Designing a minibinder for an Agreia MmyB-like protein

The target is the MmyB-like transcription regulator ligand binding domain-containing protein from Agreia.

Target sequence: MHDDAASVRSRAALSDLLASWTTIPAFLCDRFFTVLASNAAAAALSQGFTEGTNLARFAFLEPDVDRGHANWHEASAQMAALLRESLDEHEPDSAVDTIVGELSVHSRDFSVAWADESRRATSRGIVPFDDSPVGRITCSYYMLTVPESDDDVLFIWQPVDEVSRSRLDELIERRRTSESN

Starting binder sequence: SEDEIKIYILFSAFLFIFAIFQGQLDAARAVLDVLEEVVDEEQREEVREIKRIIFEEGDVEGGFDRAMDLFAELLEEYGLEEEYRENARILFEN

Folding the sequences together gives this model.
């Protein structure tokens, strides 16, 4: 893993900005899709969006993730495409090779998604969060590039409708109340 | 550093606009609070005026227009127009 001074500074600035947001889920990843910083709204939405979590490991290896969901094929293809594009755009990096190797050995779903070299990653998407204690929350996300970084990515999320917005607000409030206790 | 300021300016513009379009005024205020801490004294007074217009006077549209003028000035000052355009397409275009 190689961080340069510009990446360290941009990550600090973005971490400060994210911490100031309480109602819009947002998190910052490195090019390997390890979460570097997230706000409380993002962490409330998914354990996969907590600092230190690798999004690909969470998606393909975490036991509690529902992989029979109708959206799974799209989500898995998107994650594999993101990793492939990261590998293609950079010099070989043992961290990327380690993640891909681990996923290939332990996840048939990843091996299938990885084999499709024609898939291109997108900068937008829609994810249903079915396991929410307040009911299904469906959100759009947007992937923003961070200039002058080693391809860090900022994810910001918005509920797709009023029901999801209301459920997200309740989820955030439950987390805030639990942390106060 | 100038690199940190560039990131604050660029992403404050995105995050403020995104928050306003979501109707999340508290998030928009939080972005302006951070921006106020990183800009120079003259620009800081403009941020305070924008916050007064939006959050004390309740004139969200007027304050938004004024904020867009400030962000355009800041983006030009730091040479960030292309970076802004690229991400703005992702966020705000179909």
């Amino acid at each position: 893993m190689h961080d340069d001074a510009a990446s360290v500074r941009s990550r600090a600035a973005l971490s400060d900005l994210l911490a100031s947001w309480t109602t819009i889920p947002a998190f910052l990843c490195d090019r390997f899709f390890t979460v570097l910083a997230s706000n409380a709204a993002a962490a409330a939405l998914s354990q996969g969006f907590t600092e230190g979590t690798n999004l690909a490991r969470f998606a393909f290896l975490e036991p509690d993730v529902d992989r029979g969901h109708a959206n799974w094929h799209e989500a898995s293809a998107q994650m594999a495409a993101l990793l492939r594009e990261s590998l293609d755009e950079h010099e070989p990096d043992s961290a990327v090779d380690t993640i891909v190797g681990e996923l290939s050995v332990h996840s048939r779903d990843f091996s299938v998604a990885w084999a499709d070299e024609s898939r291109r990653a997108t900068s937008r998407g829609i994810v249903p969060f079915d396991d929410s204690p307040v009911g299904r929350i469906t959100c759009s996300y947007y992937m923003l590039t961070v200039p002058e970084s080693d391809d860090d990515v900022l994810f910001i999320w918005q509920p797709v409708d009023e029901v999801s917005r209301s459920r997200l607000d309740e989820l955030i409030e439950r987390r805030r109340t639990s942390e106060s206790n | 550093s100038e690199d940190e300021i560039k990131i604050y300016i660029l992403f404050s513009a995105f995050l403020f606009i995104f928050a306003i379009f979501q109707g999340q005024l508290d998030a928009a205020r939080a972005v302006l609070d951070v921006l106020e801490e990183v800009v120079d004294e003259e620009q800081r007074e403009e941020v305070r005026e924008i916050k007064r217009i939006i959050f004390e006077e309740g004139d969200v549209e007027g304050g938004f227009d004024r904020a867009m003028d400030l962000f355009a000035e800041l983006l030009e000052e730091y040479g960030l127009e292309e970076e802004y355009r690229e991400n703005a397409r992702i966020l705000f275009e179909n």

Every verdict on binding here comes from assessing a predicted interface, so structures and outcomes alike are computed rather than measured.

Problem: The starting binder is the first incumbent, the design to beat. How does a candidate with A19S and Q22M, both in helix 1, compare?

Solution: Its predicted affinity is far lower. Binder Ala19 only grazes target Trp21 and Ile24, while binder Gln22 hydrogen-bonds to target Gln158. Methionine lacks the amide for that bond, a possible cause, but the candidate cannot be placed reliably on the target.

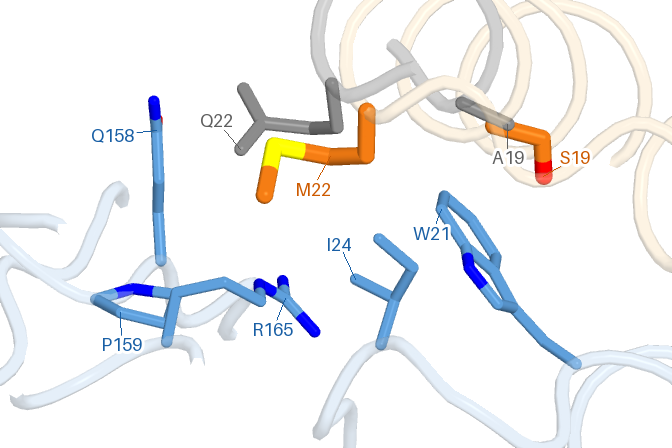
A19S and Q22M near target Trp21, Ile24 and Gln158, with old side chains gray, new ones orange and target residues blue. Here and below, any dashes link polar atoms that lie close in one sampled model; the discussion ignores those that don't recur across predictions.

Problem: What do E4Q and S12I, also in helix 1, do?

Solution: The candidate comes out far behind in the prediction, with no dependable binding geometry. The mutations neutralize a glutamate lying against target Arg9 and enlarge a serine that skims target Leu17. Either could be responsible.

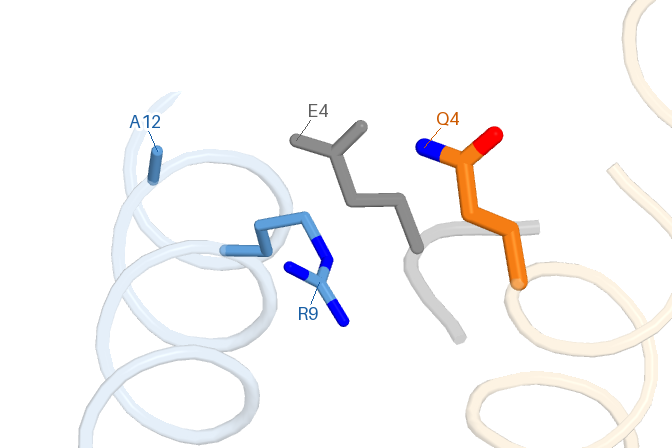
E4Q beside target Arg9 and Ala12.

Problem: How do I7F and Q22N, toward opposite ends of helix 1, fare?

Solution: Predicted affinity is much lower, and the new contacts are uncertain. Binder Ile7 fits among target Ser10, Ala13, Leu14 and Pro147, where a ring may be too bulky. Asparagine may also be too short to reach target Gln158.

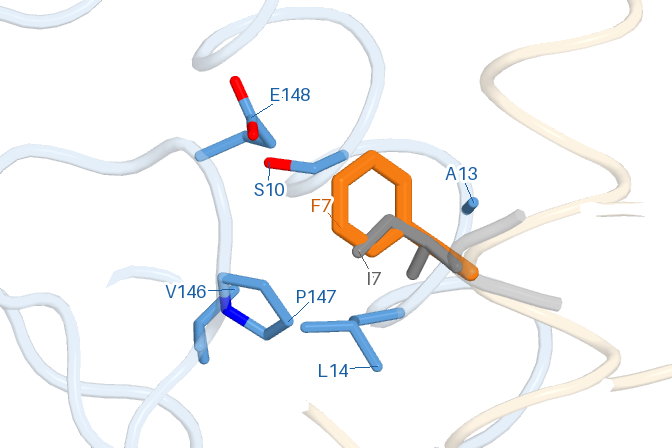
I7F among target Ser10, Ala13, Leu14 and Pro147.

Problem: What follows from S12T in helix 1 with A27K in helix 2?

Solution: This pair falls far behind in the prediction and yields no trustworthy complex. Binder Ala27 nestles against target Trp21 and Ile24, with a backbone hydrogen bond to the tryptophan. A long, charged lysine plausibly fits poorly there, though the threonine may contribute.

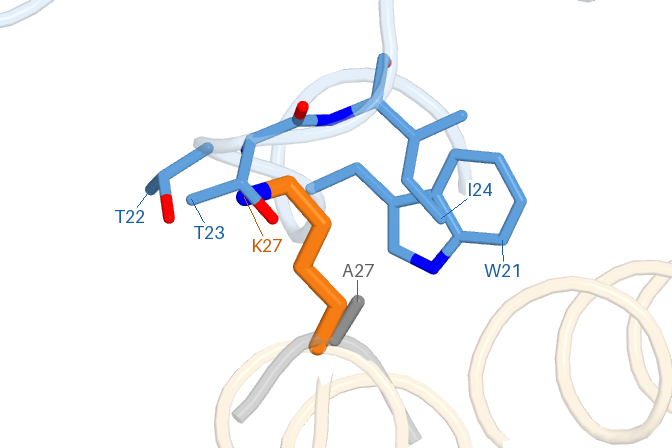
A27K, overlaid on the incumbent's pose, near target Trp21 and Ile24.

Problem: Suppose helix 1 takes two asparagines, F18N and Q22N. What happens?

Solution: Predicted affinity drops steeply, leaving the binder's placement unresolved. Binder Phe18 lies against target Ile24, Tyr142, Ile156 and Gln158. An amide probably suits this largely nonpolar patch badly, but its effect cannot be separated from shortening binder Gln22.

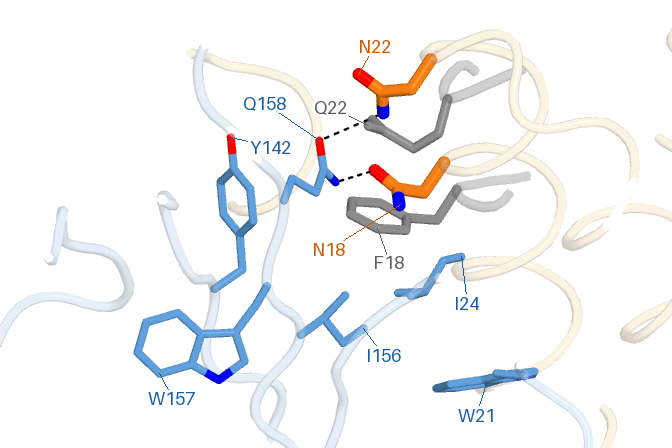
F18N and Q22N near target Ile24, Tyr142, Ile156 and Gln158.

Problem: Where does a candidate with F11Y in helix 1 and V34L in helix 2 land?

Solution: It comes out behind in the prediction. Binder Tyr11 gains a hydrogen bond to the backbone of target Thr145 but loses target Leu144, while binder Leu34 keeps target Leu17 and adds Ser20. Backbone hydrogen bonds from the binder to target Trp21 and Arg124 disappear, suggesting a shifted fit.

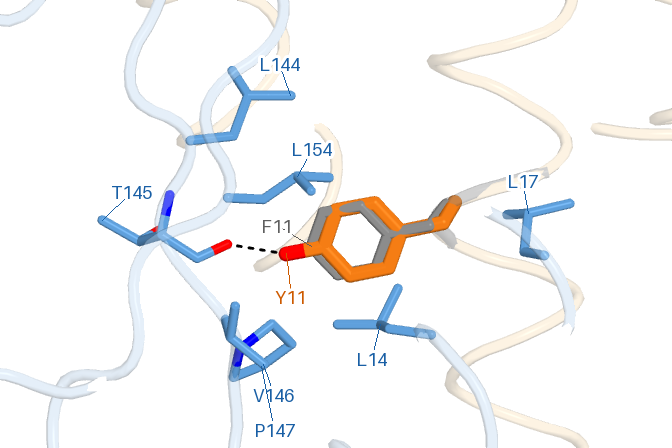
F11Y among target Leu14, Leu144, Thr145 and Pro147.

Problem: What is the effect of Y8L in helix 1 with E93D in helix 5?

Solution: Predicted affinity is about level, so the incumbent stays. Binder Leu8 gives up the tyrosine's hydrogen bond to target Asp16 and rests on target Ala13 and Leu17. Binder Asp93 still bonds to target Arg124 through the backbone, which may explain why a shorter side chain is tolerated.

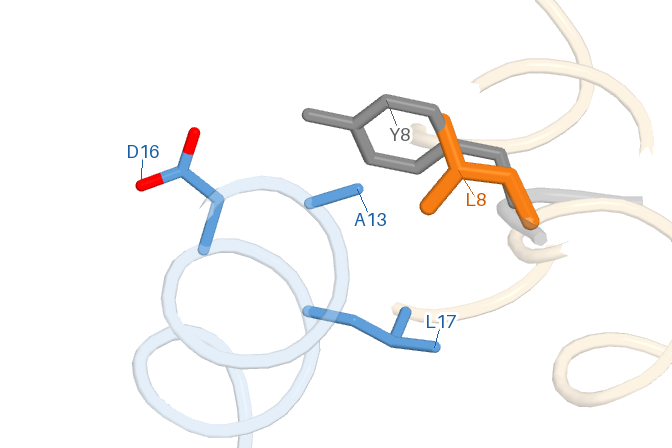
Y8L beside target Ala13, Asp16 and Leu17.

Problem: How does the binder respond to A30S in helix 2 and N87M in helix 5?

Solution: The prediction puts it far behind, without a credible docked arrangement. Methionine cannot reproduce the two hydrogen bonds between binder Asn87 and target Thr145. That is a plausible cost, although the alanine touching target Ser20 changes too.

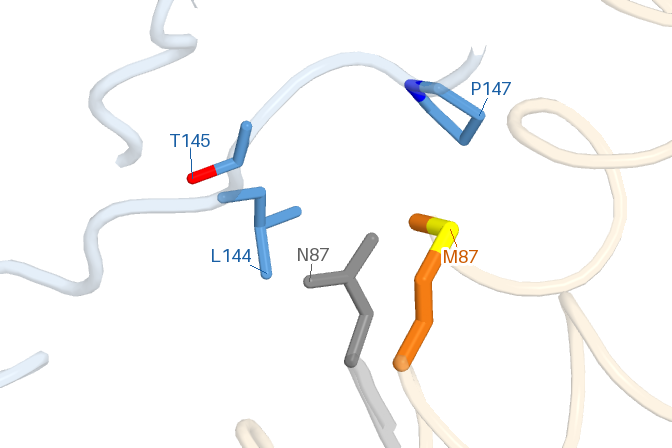
N87M near target Leu144, Thr145 and Pro147.

Problem: What about D3Y and F11L, both in helix 1?

Solution: Predicted affinity is far lower, and no reliable complex emerges. Tyrosine cannot keep binder Asp3's salt bridge to target Arg9. Leucine may also underfill the hydrophobic site of binder Phe11, formed by target Leu14, Leu144, Val146, Pro147 and Leu154.

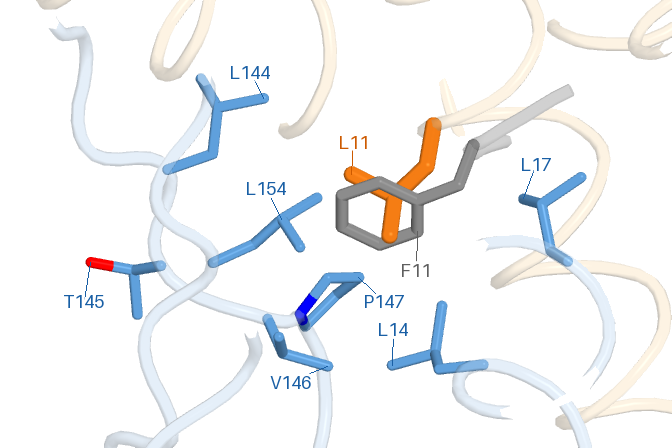
F11L among target Leu14, Val146, Pro147 and Leu154.

Problem: How does the single helix 5 mutation N87W compare?

Solution: Its predicted affinity is lower. Tryptophan keeps target Leu144 and reaches Pro147, but of the two hydrogen bonds to target Thr145, only the backbone one survives. Binder Phe11 also loses target Leu144, so the added surface apparently fails to repay the disruption.

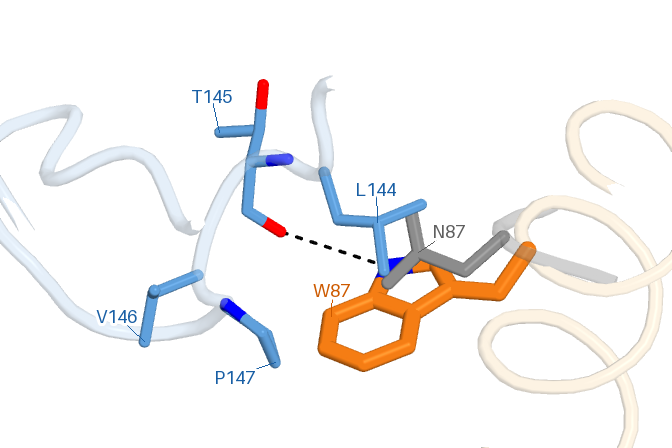
N87W beside target Leu144, Thr145 and Pro147.

Problem: What does A19S in helix 1 do alone?

Solution: It comes out far ahead in the prediction and becomes the incumbent. Where alanine made only glancing contact, the serine hydroxyl hydrogen-bonds to target Trp21, probably securing the ring with little added bulk. Binder Phe18 now touches that tryptophan, and binder Gln24 reaches target Arg165, although backbone bonds from binder Ala27 and Ile90 are lost. This points to Q22M as the liability in the first candidate.

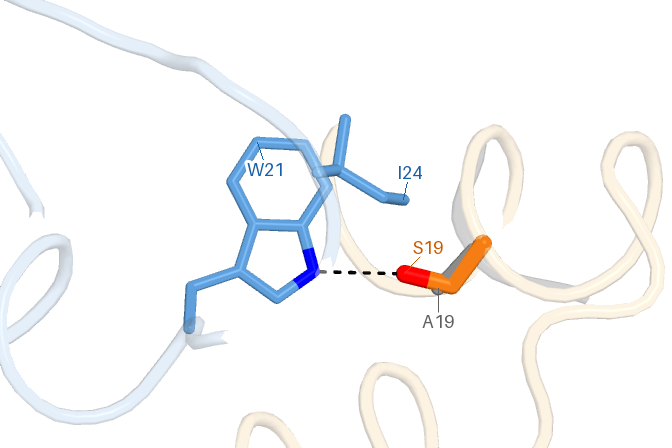
A19S beside target Trp21 and Ile24.

Problem: With A19S carried forward, what do A27M and V34Q in helix 2 bring?

Solution: Predicted affinity is much lower. Binder Met27 loses target Ile24, and binder Gln34 trades nonpolar contact with target Leu17 for a hydrogen bond to Ser20. The bond from binder Ser19 to target Trp21 also vanishes, perhaps outweighing a new salt bridge between binder Lys6 and target Glu148.

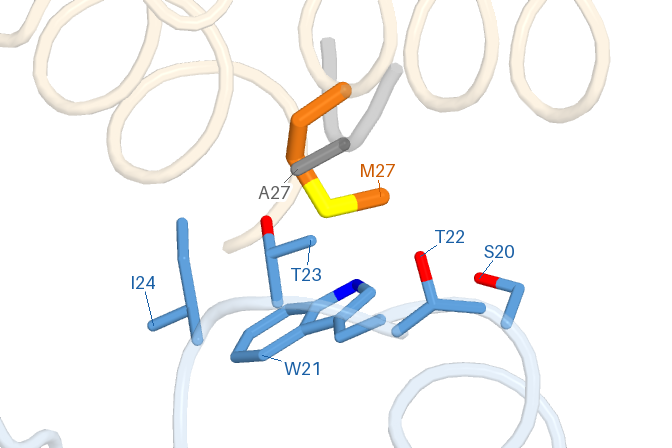
A27M near target Trp21, Thr23 and Ile24.

Problem: How does F18V in helix 1 fare?

Solution: The candidate comes out behind in the prediction. Valine retains target Trp21 and Ile24 but loses Tyr142, Ile156 and Gln158, while binder Gln22 switches its hydrogen bond from target Gln158 to Arg165. Reduced coverage of the target's strands may be the cost in this model.

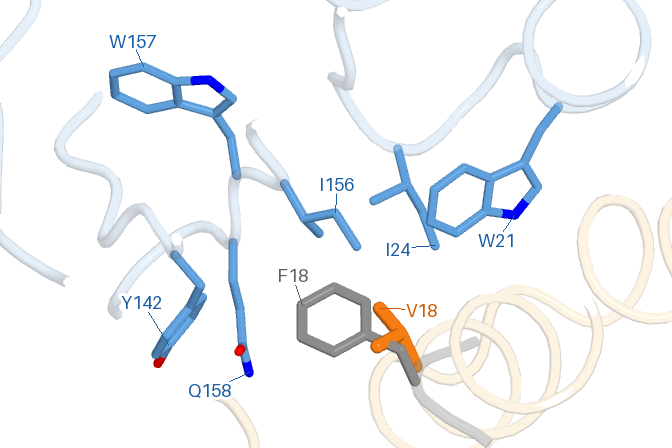
F18V among target Trp21, Ile24, Tyr142 and Ile156.

Problem: What happens with A27N alone in helix 2?

Solution: Predicted affinity is far lower. Asparagine adds hydrogen bonds to target Thr23 and the backbone of target Thr22, yet loses Ile24, as methionine did. Together with the lysine candidate, this suggests a position best filled by a small side chain.

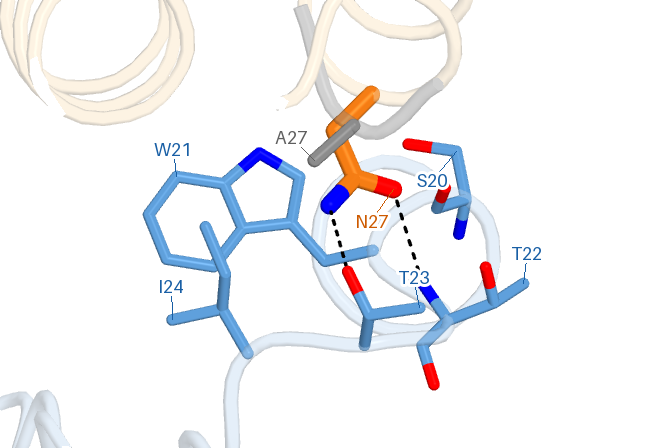
A27N beside target Trp21, Thr22, Thr23 and Ile24.

Problem: Where does S12E in helix 1 leave the design?

Solution: It ends up far behind in the prediction, with no settled placement. Binder Ser12 hardly meets target Leu17, so its contacts do not explain the size of the drop. A larger, charged group may be hard to accommodate beside that leucine.

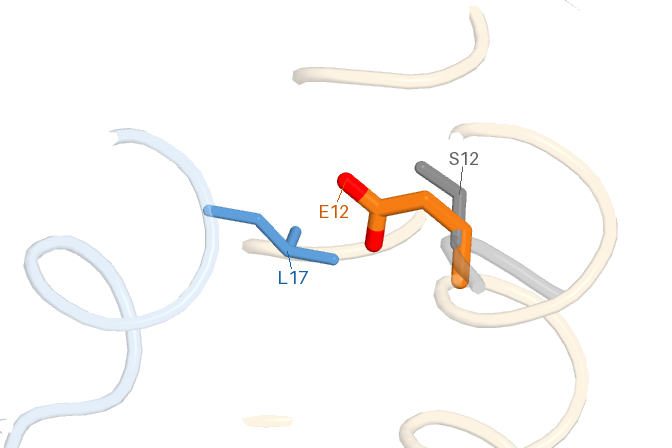
S12E next to target Leu17.

Problem: What results from pairing F18V in helix 1 with E86K in helix 5?

Solution: Predicted affinity is higher, and both mutations join A19S in the incumbent. Binder Val18 now reaches target Ile156 as well as Trp21 and Ile24. Binder Gln22 bonds to the backbone of target Trp157 in place of Gln158, and binder Phe14 gains target Leu144. Since F18V alone falls behind, E86K makes the difference in this pairing. Its contacts do not show why, as both glutamate and lysine merely brush target Thr145.

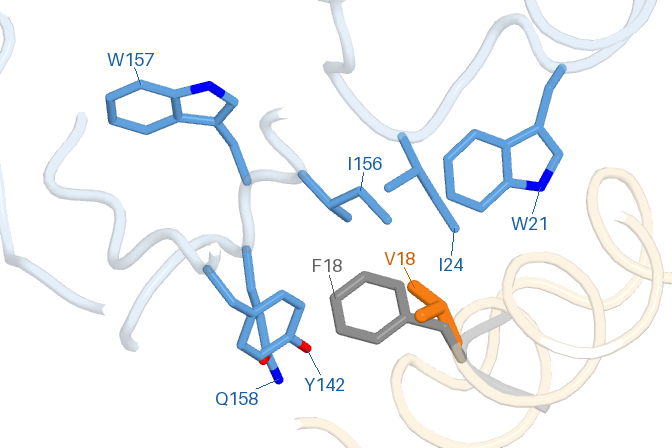
F18V near target Trp21, Ile24, Ile156 and Trp157.

Problem: How do F11W in helix 1 and V31W in helix 2 compare with this incumbent?

Solution: They come out far behind in the prediction, and the complex cannot be modelled with confidence. Binder Phe11 already occupies a hydrophobic site, and binder Val31 sits against target Trp21. An indole ring could crowd either place.

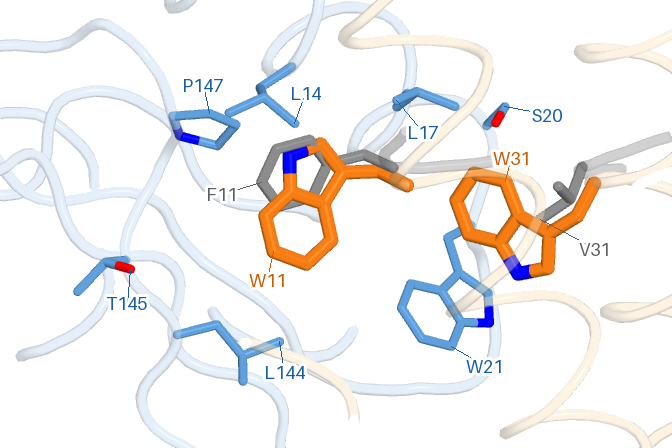
F11W and V31W near target Leu14, Trp21 and Pro147.

Problem: What do S12F in helix 1 and V31M in helix 2 produce?

Solution: Predicted affinity is much lower. Binder Phe12 meets target Leu17 more fully than serine did, and binder Met31 keeps target Trp21. However, binder Val34 loses that leucine and binder Tyr8 no longer packs against target Asp16, so the extra bulk may displace its neighbours.

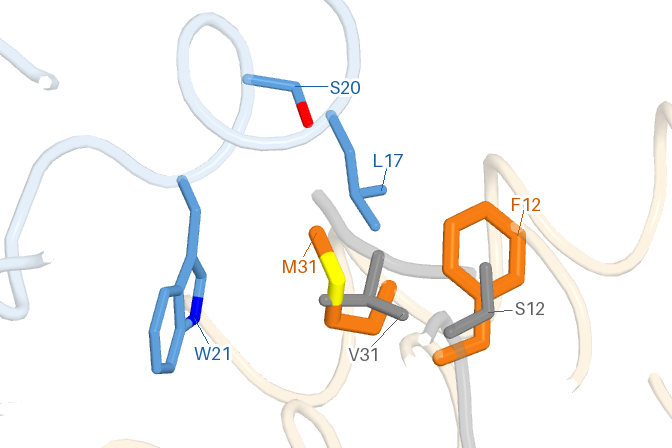
S12F and V31M beside target Leu17, Ser20 and Trp21.

The best design overall carries F18V, A19S and E86K. It comes out far ahead of the start in the prediction, with a confidently modelled interface.

Final sequence: SEDEIKIYILFSAFLFIVSIFQGQLDAARAVLDVLEEVVDEEQREEVREIKRIIFEEGDVEGGFDRAMDLFAELLEEYGLEEEYRKNARILFEN

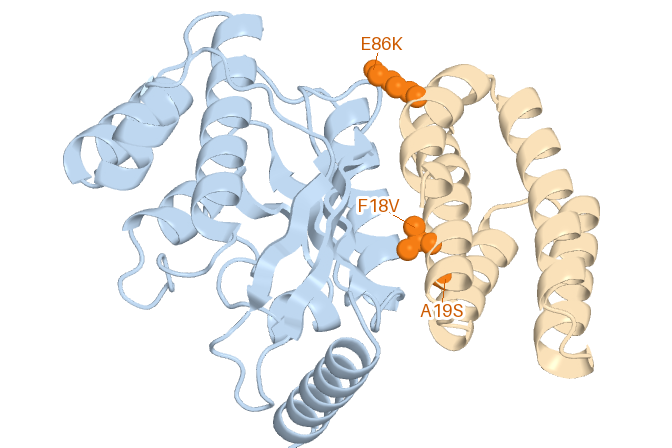
The final complex, with the target pale blue, the binder pale orange and the side chains from F18V, A19S and E86K as orange spheres.

For this target, the predictions favor a hydrophobic face on helix 1, with binder Ile7 and Phe11 against target Leu14 and Pro147. Around target Trp21 they favor compact side chains: binder Ser19 for its hydrogen bond, the clearest single gain, with Ala27 and Val31 alongside. Binder position 18 does best with a nonpolar residue that reaches target Ile156, and valine is preferred to phenylalanine only in the company of Lys86.

At the edges, the favored designs keep polar partners: binder Asp3 for target Arg9, binder Gln22 for the strand bearing target Trp157 and Gln158, and binder Asn87 for target Thr145. The predictions disfavor enlarging binder Ser12 or Ala27 and replacing the amides of binder Gln22 or Asn87 with hydrophobic groups. Changes to binder Asp3, Ile7, Phe11 and Val31 also fare poorly, though that evidence comes only from paired mutations.